The starting design is a 116-residue nanobody directed at a GYD domain-containing protein from a SAR202 cluster bacterium.

Target sequence: MPRFILELAPSNGFYKSLVDNPRDRMTELAPVMQQAGLTWEQRYYVVGENKLIDIVSGDSDAVQALLLAVMSSPGFASATCRQITTSAETVPILQRAKESSFRPPSSS

Starting nanobody: QVQLVESGGGLVQPGGRLRLSCAASGFLKGFLALQWYRQSPGTERELVAAIYILEDVTDYGDSVKGRFTISRDNAKTTVYLEMNSLKPEDTATYYCSARNFKGEYWGRGTQVTVSS

Here is the predicted structure of the unmutated complex.
Amino acid sequence: MPRFILELAPSNGFYKSLVDNPRDRMTELAPVMQQAGLTWEQRYYVVGENKLIDIVSGDSDAVQALLLAVMSSPGFASATCRQITTSAETVPILQRAKESSFRPPSSS
Amino acid sequence: QVQLVESGGGLVQPGGRLRLSCAASGFLKGFLALQWYRQSPGTERELVAAIYILEDVTDYGDSVKGRFTISRDNAKTTVYLEMNSLKPEDTATYYCSARNFKGEYWGRGTQVTVSS
């Protein structure tokens, strides 16, 4: 299942809401992510920056739909998404690359 | 599936207040946005207020900012619109809506009339 790193910059008011009422947004938003068909591994708050990092997995069109929904509303100033793989997930990909490598011209 | 039913509309004097409620037949979990729209005869529907769930923010139309407040209960089954300092221009049919990845769901509306 494809895995993605989402980097989000919330608009003003997001942190005030959480400071005024401290809570775990992953628990609160779990039904939304399930409705989107996504597995949400973890959210990180980047210390010293206006940036959230979410690690999610699911079909790429499901992730794109979530991202477009986020970008169509006023609550985030920016959003980016990149596909990522773990070290272990990358092993079979490396094996495929090895078998697909260009074979140099024969030397005698 | 979600069915939405608005209530709390009525006739009120200018400067008065009303509280609209939107009861959901199902739980409102899993939605991206919970919204109030209004429409006067001969006009397009306009956004009055919204809760954006992923962003944890509220937003308001310019003409109602500072006078109206959108909220929802802790059980997430009811959406409210507190309407203060009502003006004749606020006269409209008010609609509750909820949006998820599958579509947009609408109530049938409740009439608000602001008149002397």
């Amino acid at each position: 299942m494809p895995r993605f790193i989402l980097e989000l910059a919330p608009s003003n008011g997001f942190y005030k809401s959480l400071v005024d009422n401290p809570r775990d947004r992953m628990t609160e938003l779990a039904p939304v992510m399930q409705q989107a068909g996504l597995t949400w591994e973890q959210r990180y708050y980047v210390v010293g920056e206006n940036k959230l990092i979410d690690i999610v997995s699911g079909d790429s069109d499901a992730v794109q739909a979530l991202l477009l929904a986020v970008m169509s509303s006023p609550g985030f100033a920016s959003a980016t998404c990149r596909q990522i793989t773990t070290s272990a997930e990358t092993v079979p990909i490396l094996q495929r690359a090895k078998e697909s490598s260009f074979r140099p011209p024969s030397s005698s | 599936q979600v069915q939405l039913v608005e209530s709390g509309g009525g006739l009120v004097q200018p400067g008065g207040r009303l509280r609209l409620s939107c009861a959901a037949s199902g739980f409102l979990k899993g939605f991206l946005a919970l919204q109030w729209y209004r429409q006067s005869p001969g006009t397009e529907r306009e956004l009055v207020a919204a809760i954006y769930i992923l962003e944890d923010v509220t937003d308001y139309g310019d003409s109602v900012k500072g006078r109206f407040t959108i909220s929802r209960d802790n059980a997430k089954t009811t959406v409210y619109l507190e309407m203060n300092s009502l003006k004749p221009e606020d006269t409209a049919t008010y609609y509750c809506s909820a949006r998820n990845f599958k579509g947009e769901y609408w109530g049938r509306g409740t009439q608000v009339t602001v008149s002397s």

Residues are numbered sequentially along each chain, not by an antibody scheme. Every structure and outcome here is computed, and no binding has been measured.

The binder's CDR2 loop makes most of the contacts. Its Y52, E55 and V57 lie along the target loop from S73 to F76, while L54 rests on target L29 and V32. The backbones of I53 and L54 hydrogen-bond to target R25, and D56 engages target S17, R23 and R25. Elsewhere, K29 in CDR1 touches target P31, framework K76 pairs with target E28, and F101 in CDR3 sits against the target's helical residues A36, A65 and L66. This design is the current lead as we begin.

## Step 1: Positions 54 and 59

Problem: What happens when CDR2 receives L54D and D59E?

Solution: The variant underperforms in silico, and the model cannot place it reliably. L54 covers target L29 and V32 in the lead, whereas D59 only grazes target P74. Putting a charge against nonpolar side chains is the likelier cost, though the edits are not tested separately.

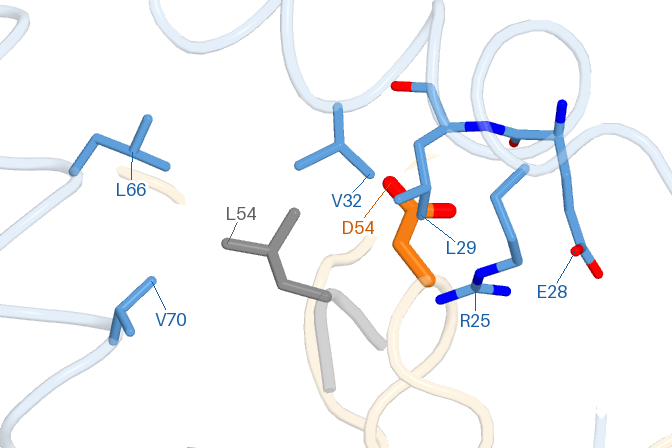
L54D, laid onto the earlier design's pose near target R25, L29 and V32, with the old side chain gray, the new one orange and target residues blue. Throughout, dashed lines are the polar contacts of just the one model drawn; the text counts only contacts that most of the models share.

## Step 2: Positions 55 and 101

Problem: How does the lead respond to E55N in CDR2 and F101S in CDR3?

Solution: The pair is predicted to be harmful, leaving no dependable pose. Asparagine shortens the side chain that hydrogen-bonds to target S73, and serine removes the ring lying on target A36, A65 and L66. Either change could be responsible.

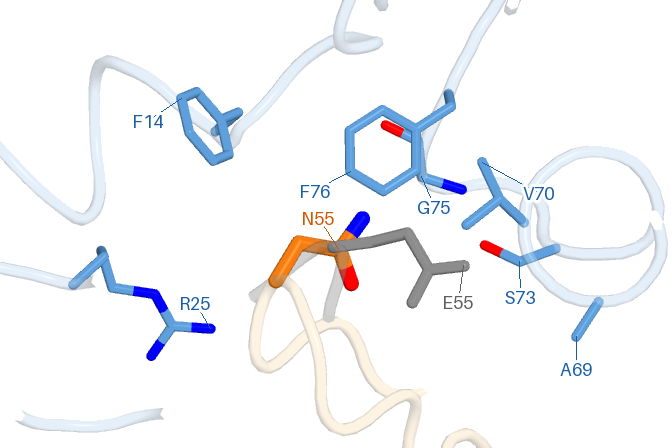
E55N with target S73, G75 and F76.

## Step 3: Position 29

Problem: What does reversing a charge in CDR1 with K29D do?

Solution: The variant is more likely to bind, by the model, and becomes the current lead. Aspartate touches target P31 just as lysine does. The gains appear in CDR3, where N100 now meets target Q35 and the F101 backbone hydrogen-bonds to it. The benefit may therefore be indirect, through a shift in how the binder sits.

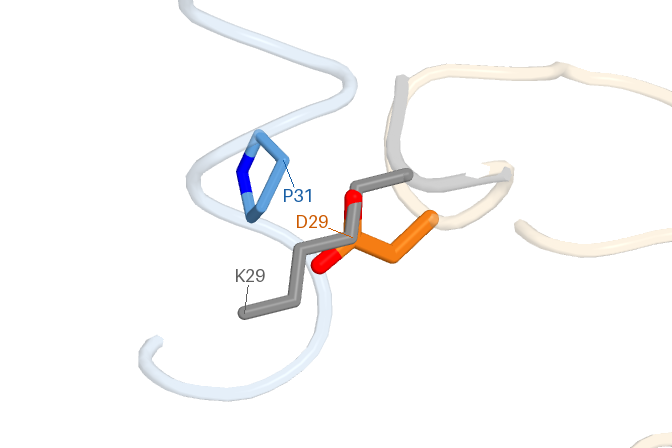
K29D beside target P31.

## Step 4: Positions 29 and 102

Problem: What follows from D29R in CDR1 together with K102L in CDR3?

Solution: This combination underperforms in silico. R29 still touches target P31, but L102 gives up lysine's faint contact with target Q35, and the F101 backbone bond to Q35 disappears. This fits a preference for aspartate over a positive residue at 29, although K102L may share the blame.

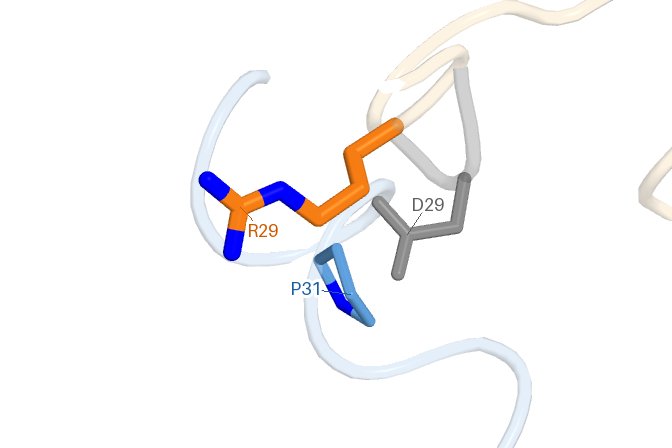
D29R beside target P31.

## Step 5: Positions 55 and 56

Problem: How does CDR2 fare with E55I and D56Q in place of its neighbouring acids?

Solution: It is far less likely to bind, by the model, and its placement becomes uncertain. Isoleucine cannot make the hydrogen bond from E55 to target S73, and neutral glutamine cannot reproduce the salt bridges from D56 to target R23 and R25. Losing both plausibly loosens the loop.

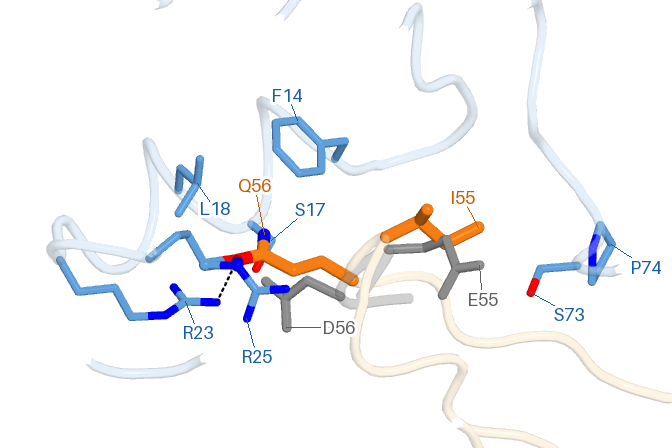
E55I and D56Q with target S17, R23, R25 and S73.

## Step 6: Position 52

Problem: Does Y52F, which removes a hydroxyl from CDR2, matter?

Solution: The edit is predicted to be harmless, with no gain, so the lead keeps tyrosine. Both rings lie against target S73 and P74, suggesting that the ring supplies the contact and the hydroxyl adds little.

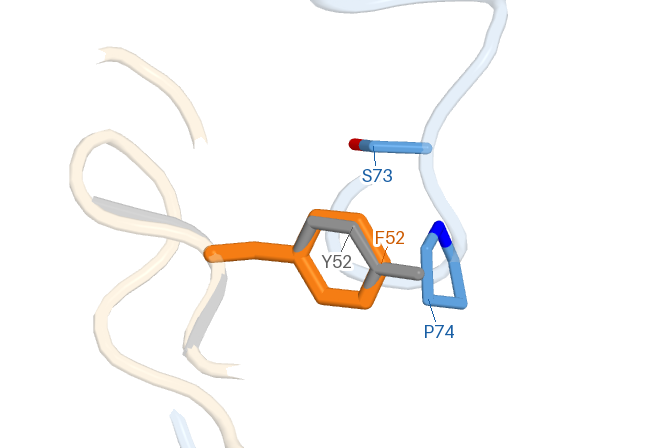
Y52F with target S73 and P74.

## Step 7: Positions 30 and 101

Problem: What comes of G30I in CDR1 combined with F101L in CDR3?

Solution: The variant performs about level with the lead in silico and is not kept. L101 still covers target A36, A65 and L66 but loses Q35, which I30 now contacts more fully than glycine did. Binder D29 adds a backbone hydrogen bond with target V32, and binder L32 meets target V32 and L66. Gains in CDR1 may offset losses in CDR3.

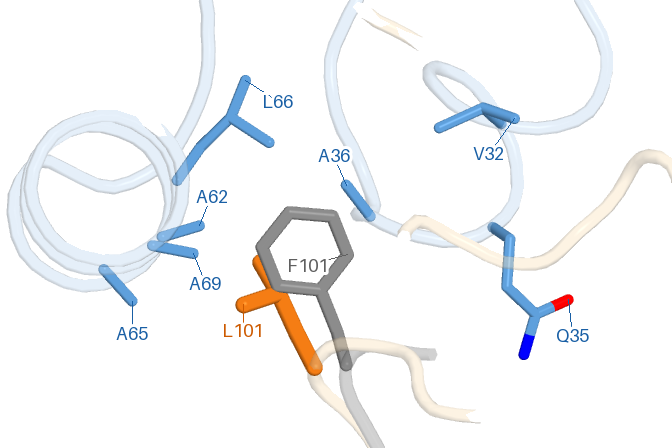
F101L with target Q35, A36, A65 and L66.

## Step 8: Positions 56 and 101

Problem: What if F101L is paired with D56H in CDR2 instead?

Solution: This pair is predicted to be harmful, and no convincing pose emerges. Histidine lacks the negative charge that D56 offers target R23 and R25. Since F101L is tolerated in step 7, suspicion falls on D56H, but the G30I that may have compensated there is absent here.

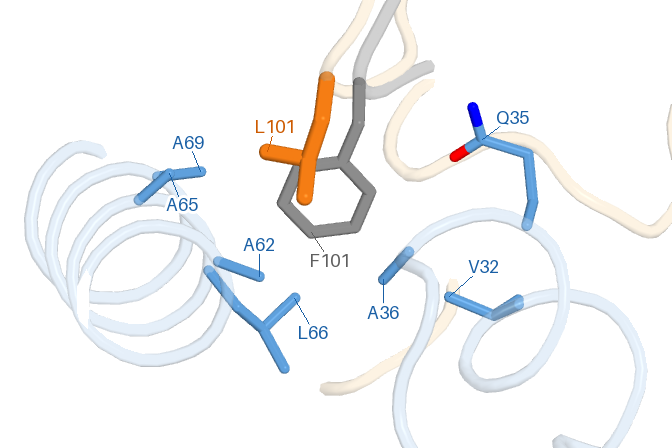
F101L near target A36, A65 and L66.

## Step 9: Positions 55 and 56

Problem: How do E55I and D56L, two nonpolar replacements in CDR2, compare with the lead?

Solution: By the model, the variant is about as likely to bind, and the lead stays. I55 touches target S73, while L56 trades salt bridges for packing on target F14, S17, L18 and R25. Binder L54 shifts from target V32 to V70, and framework R72 pairs with target E28.

Only position 56 differs from step 5, so leucine clearly does better than glutamine in this setting. Nonpolar contact apparently can stand in for charge pairing.

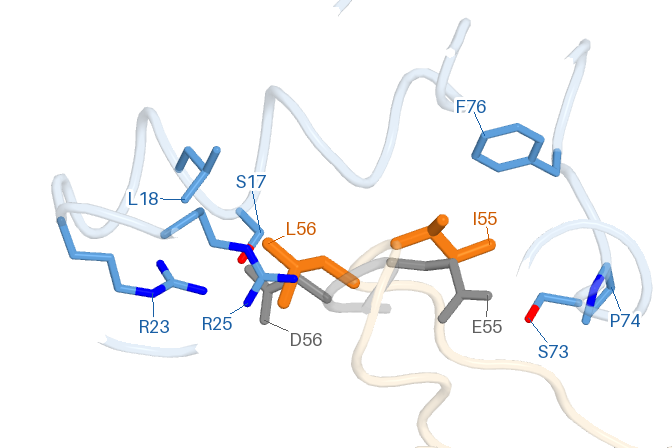
E55I and D56L with target S17, L18, R25 and S73.

## Step 10: Positions 29 and 54

Problem: What is the effect of two glycines, D29G in CDR1 and L54G in CDR2?

Solution: The design underperforms in silico and has no trustworthy pose. The edits remove the side chains touching target P31, L29 and V32, and glycine also makes loops more flexible. As in step 1, losing nonpolar bulk at 54 is a plausible but unisolated cause.

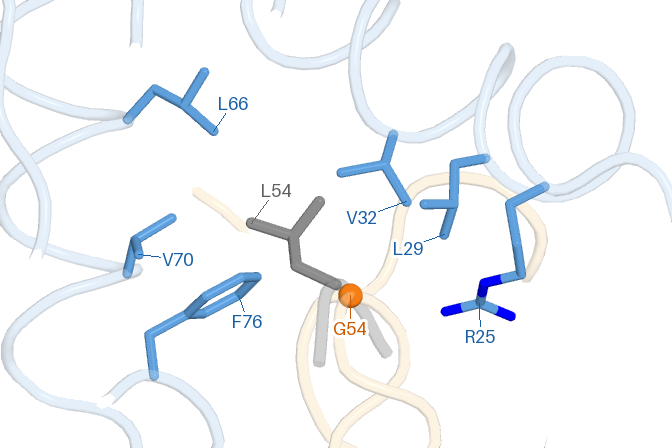
L54G with target R25, L29 and V32.

## Step 11: Positions 33 and 102

Problem: What do two serines, A33S in CDR1 and K102S in CDR3, bring?

Solution: Together they are predicted to be helpful, and both enter the current lead. Position 33 has no persistent target contact before or after. S102 hydrogen-bonds to target Q35, which lysine only brushes. A short hydroxyl side chain seems well matched to that amide, though A33S could contribute from within the binder.

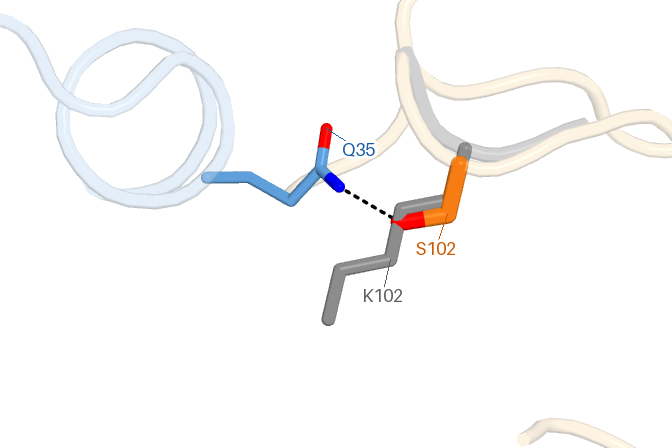
K102S beside target Q35.

## Step 12: Positions 54 and 55

Problem: How does CDR2 respond to L54V and E55F?

Solution: The variant outperforms the lead in silico and replaces it. F55 gives up the hydrogen bond to target S73 but keeps G75 and F76 and reaches L8, P10, F14 and V70, a largely nonpolar pocket that should suit an aromatic ring. V54 retains the backbone bond to target R25 and moves from L29 and V32 to V70.

Binder F101 gains target A69 as binder L32 loses it, and D56 stops packing on target R25. Filling the pocket is the likeliest benefit, though the edits arrive together.

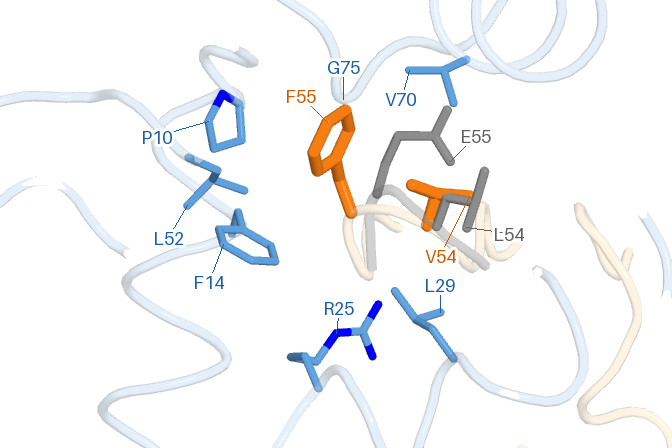
E55F and L54V with target P10, F14, R25, V70 and G75.

## Step 13: Positions 55 and 100

Problem: Where do F55K in CDR2 and N100I in CDR3 take the design?

Solution: They are predicted to be very harmful, and the model finds no secure placement. Lysine would bring a positive charge into the nonpolar pocket, close to target R25, while isoleucine replaces a polar neighbour of target Q35. The first looks costlier, but neither is tested alone.

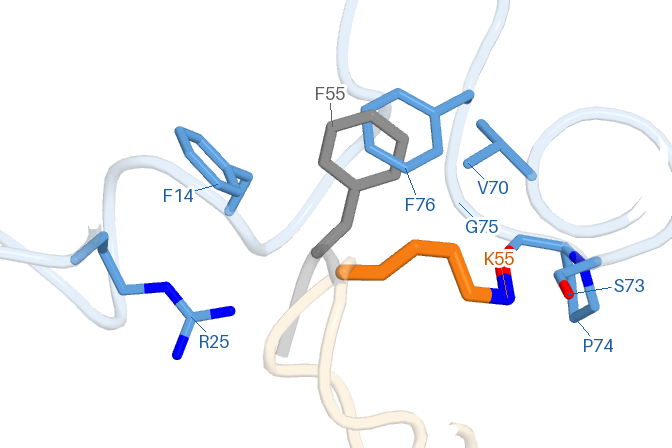
F55K with target F14, R25, V70 and F76.

## Step 14: Position 31

Problem: What does a larger ring in CDR1, F31W, do?

Solution: It makes the design less likely to bind, by the model. Either ring only skims target V32. Binder F101 loses its packing on target Q35, while R72 gains a salt bridge with target E28. These mixed changes do not clearly explain the result.

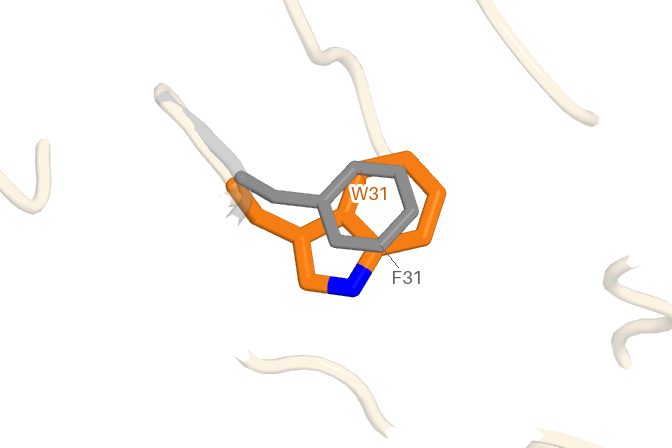
F31W, with no target residue close enough to be drawn.

## Step 15: Position 101

Problem: Can histidine take the place of phenylalanine in CDR3, as F101H?

Solution: This edit underperforms by a wide margin in silico. H101 still touches target Q35 and A36 but loses A65, L66, A69 and the backbone bond to Q35. Binder N100 and S102 lose Q35 as well. Since leucine holds A65 and L66 in step 7, this patch probably needs a nonpolar side chain more than a ring.

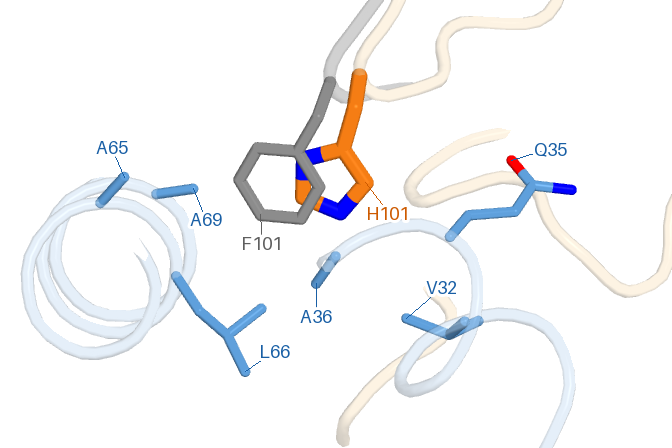
F101H with target Q35, A36, A65, L66 and A69.

## Step 16: Positions 54 and 99

Problem: What results from V54L, restoring leucine in CDR2, along with R99K in CDR3?

Solution: The variant outperforms the lead in silico, and both edits are kept. L54 preserves the backbone bond to target R25 and extends its packing from V70 to A69 and S73. Binder F55 gains target S73 and loses L8, while Y52 loses S73. Position 99 makes no lasting target contact either way, so leucine's longer reach is the more visible explanation, though R99K may contribute.

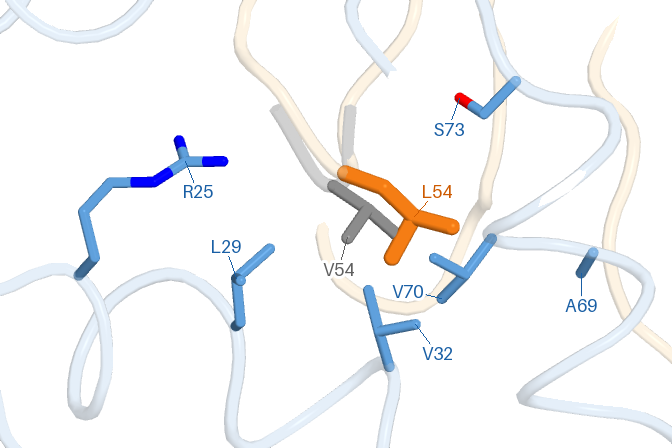
V54L with target R25, A69, V70 and S73.

## What this target wants

The best design is the lead from step 16, carrying K29D, A33S, E55F, R99K and K102S. It far outperforms the start in silico, with a confidently modelled interface.

Final nanobody: QVQLVESGGGLVQPGGRLRLSCAASGFLDGFLSLQWYRQSPGTERELVAAIYILFDVTDYGDSVKGRFTISRDNAKTTVYLEMNSLKPEDTATYYCSAKNFSGEYWGRGTQVTVSS

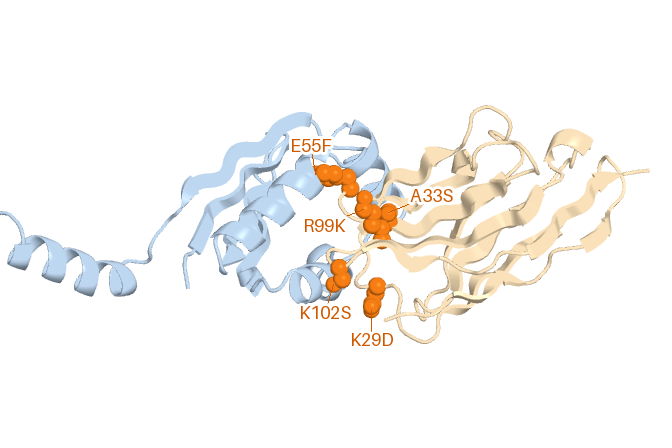
The whole final complex, with the target pale blue, the binder pale orange and side chains that differ from the start as orange spheres.

The predictions favor two nonpolar anchors. In CDR2, binder L54 covers target A69, V70 and S73, while F55 fills the pocket around P10, F14, V70 and F76. In CDR3, binder F101 covers target A36, A65, L66 and A69, with leucine tolerated alongside G30I.

Around these, the model favors polar contacts: the binder backbone at 53 and 54 with target R25, D56 with target S17 and R23, R72 with target E28, and S102 and the F101 backbone with target Q35. Aspartate is preferred at binder position 29, either tyrosine or phenylalanine serves at 52, and leucine is tolerated at 56 beside I55.

The predictions argue against histidine at binder position 101 and tryptophan at 31. On the less certain evidence of paired edits, they also discourage arginine at 29, aspartate or glycine at 54, asparagine or lysine at 55, glutamine or histidine at 56, and serine at 101.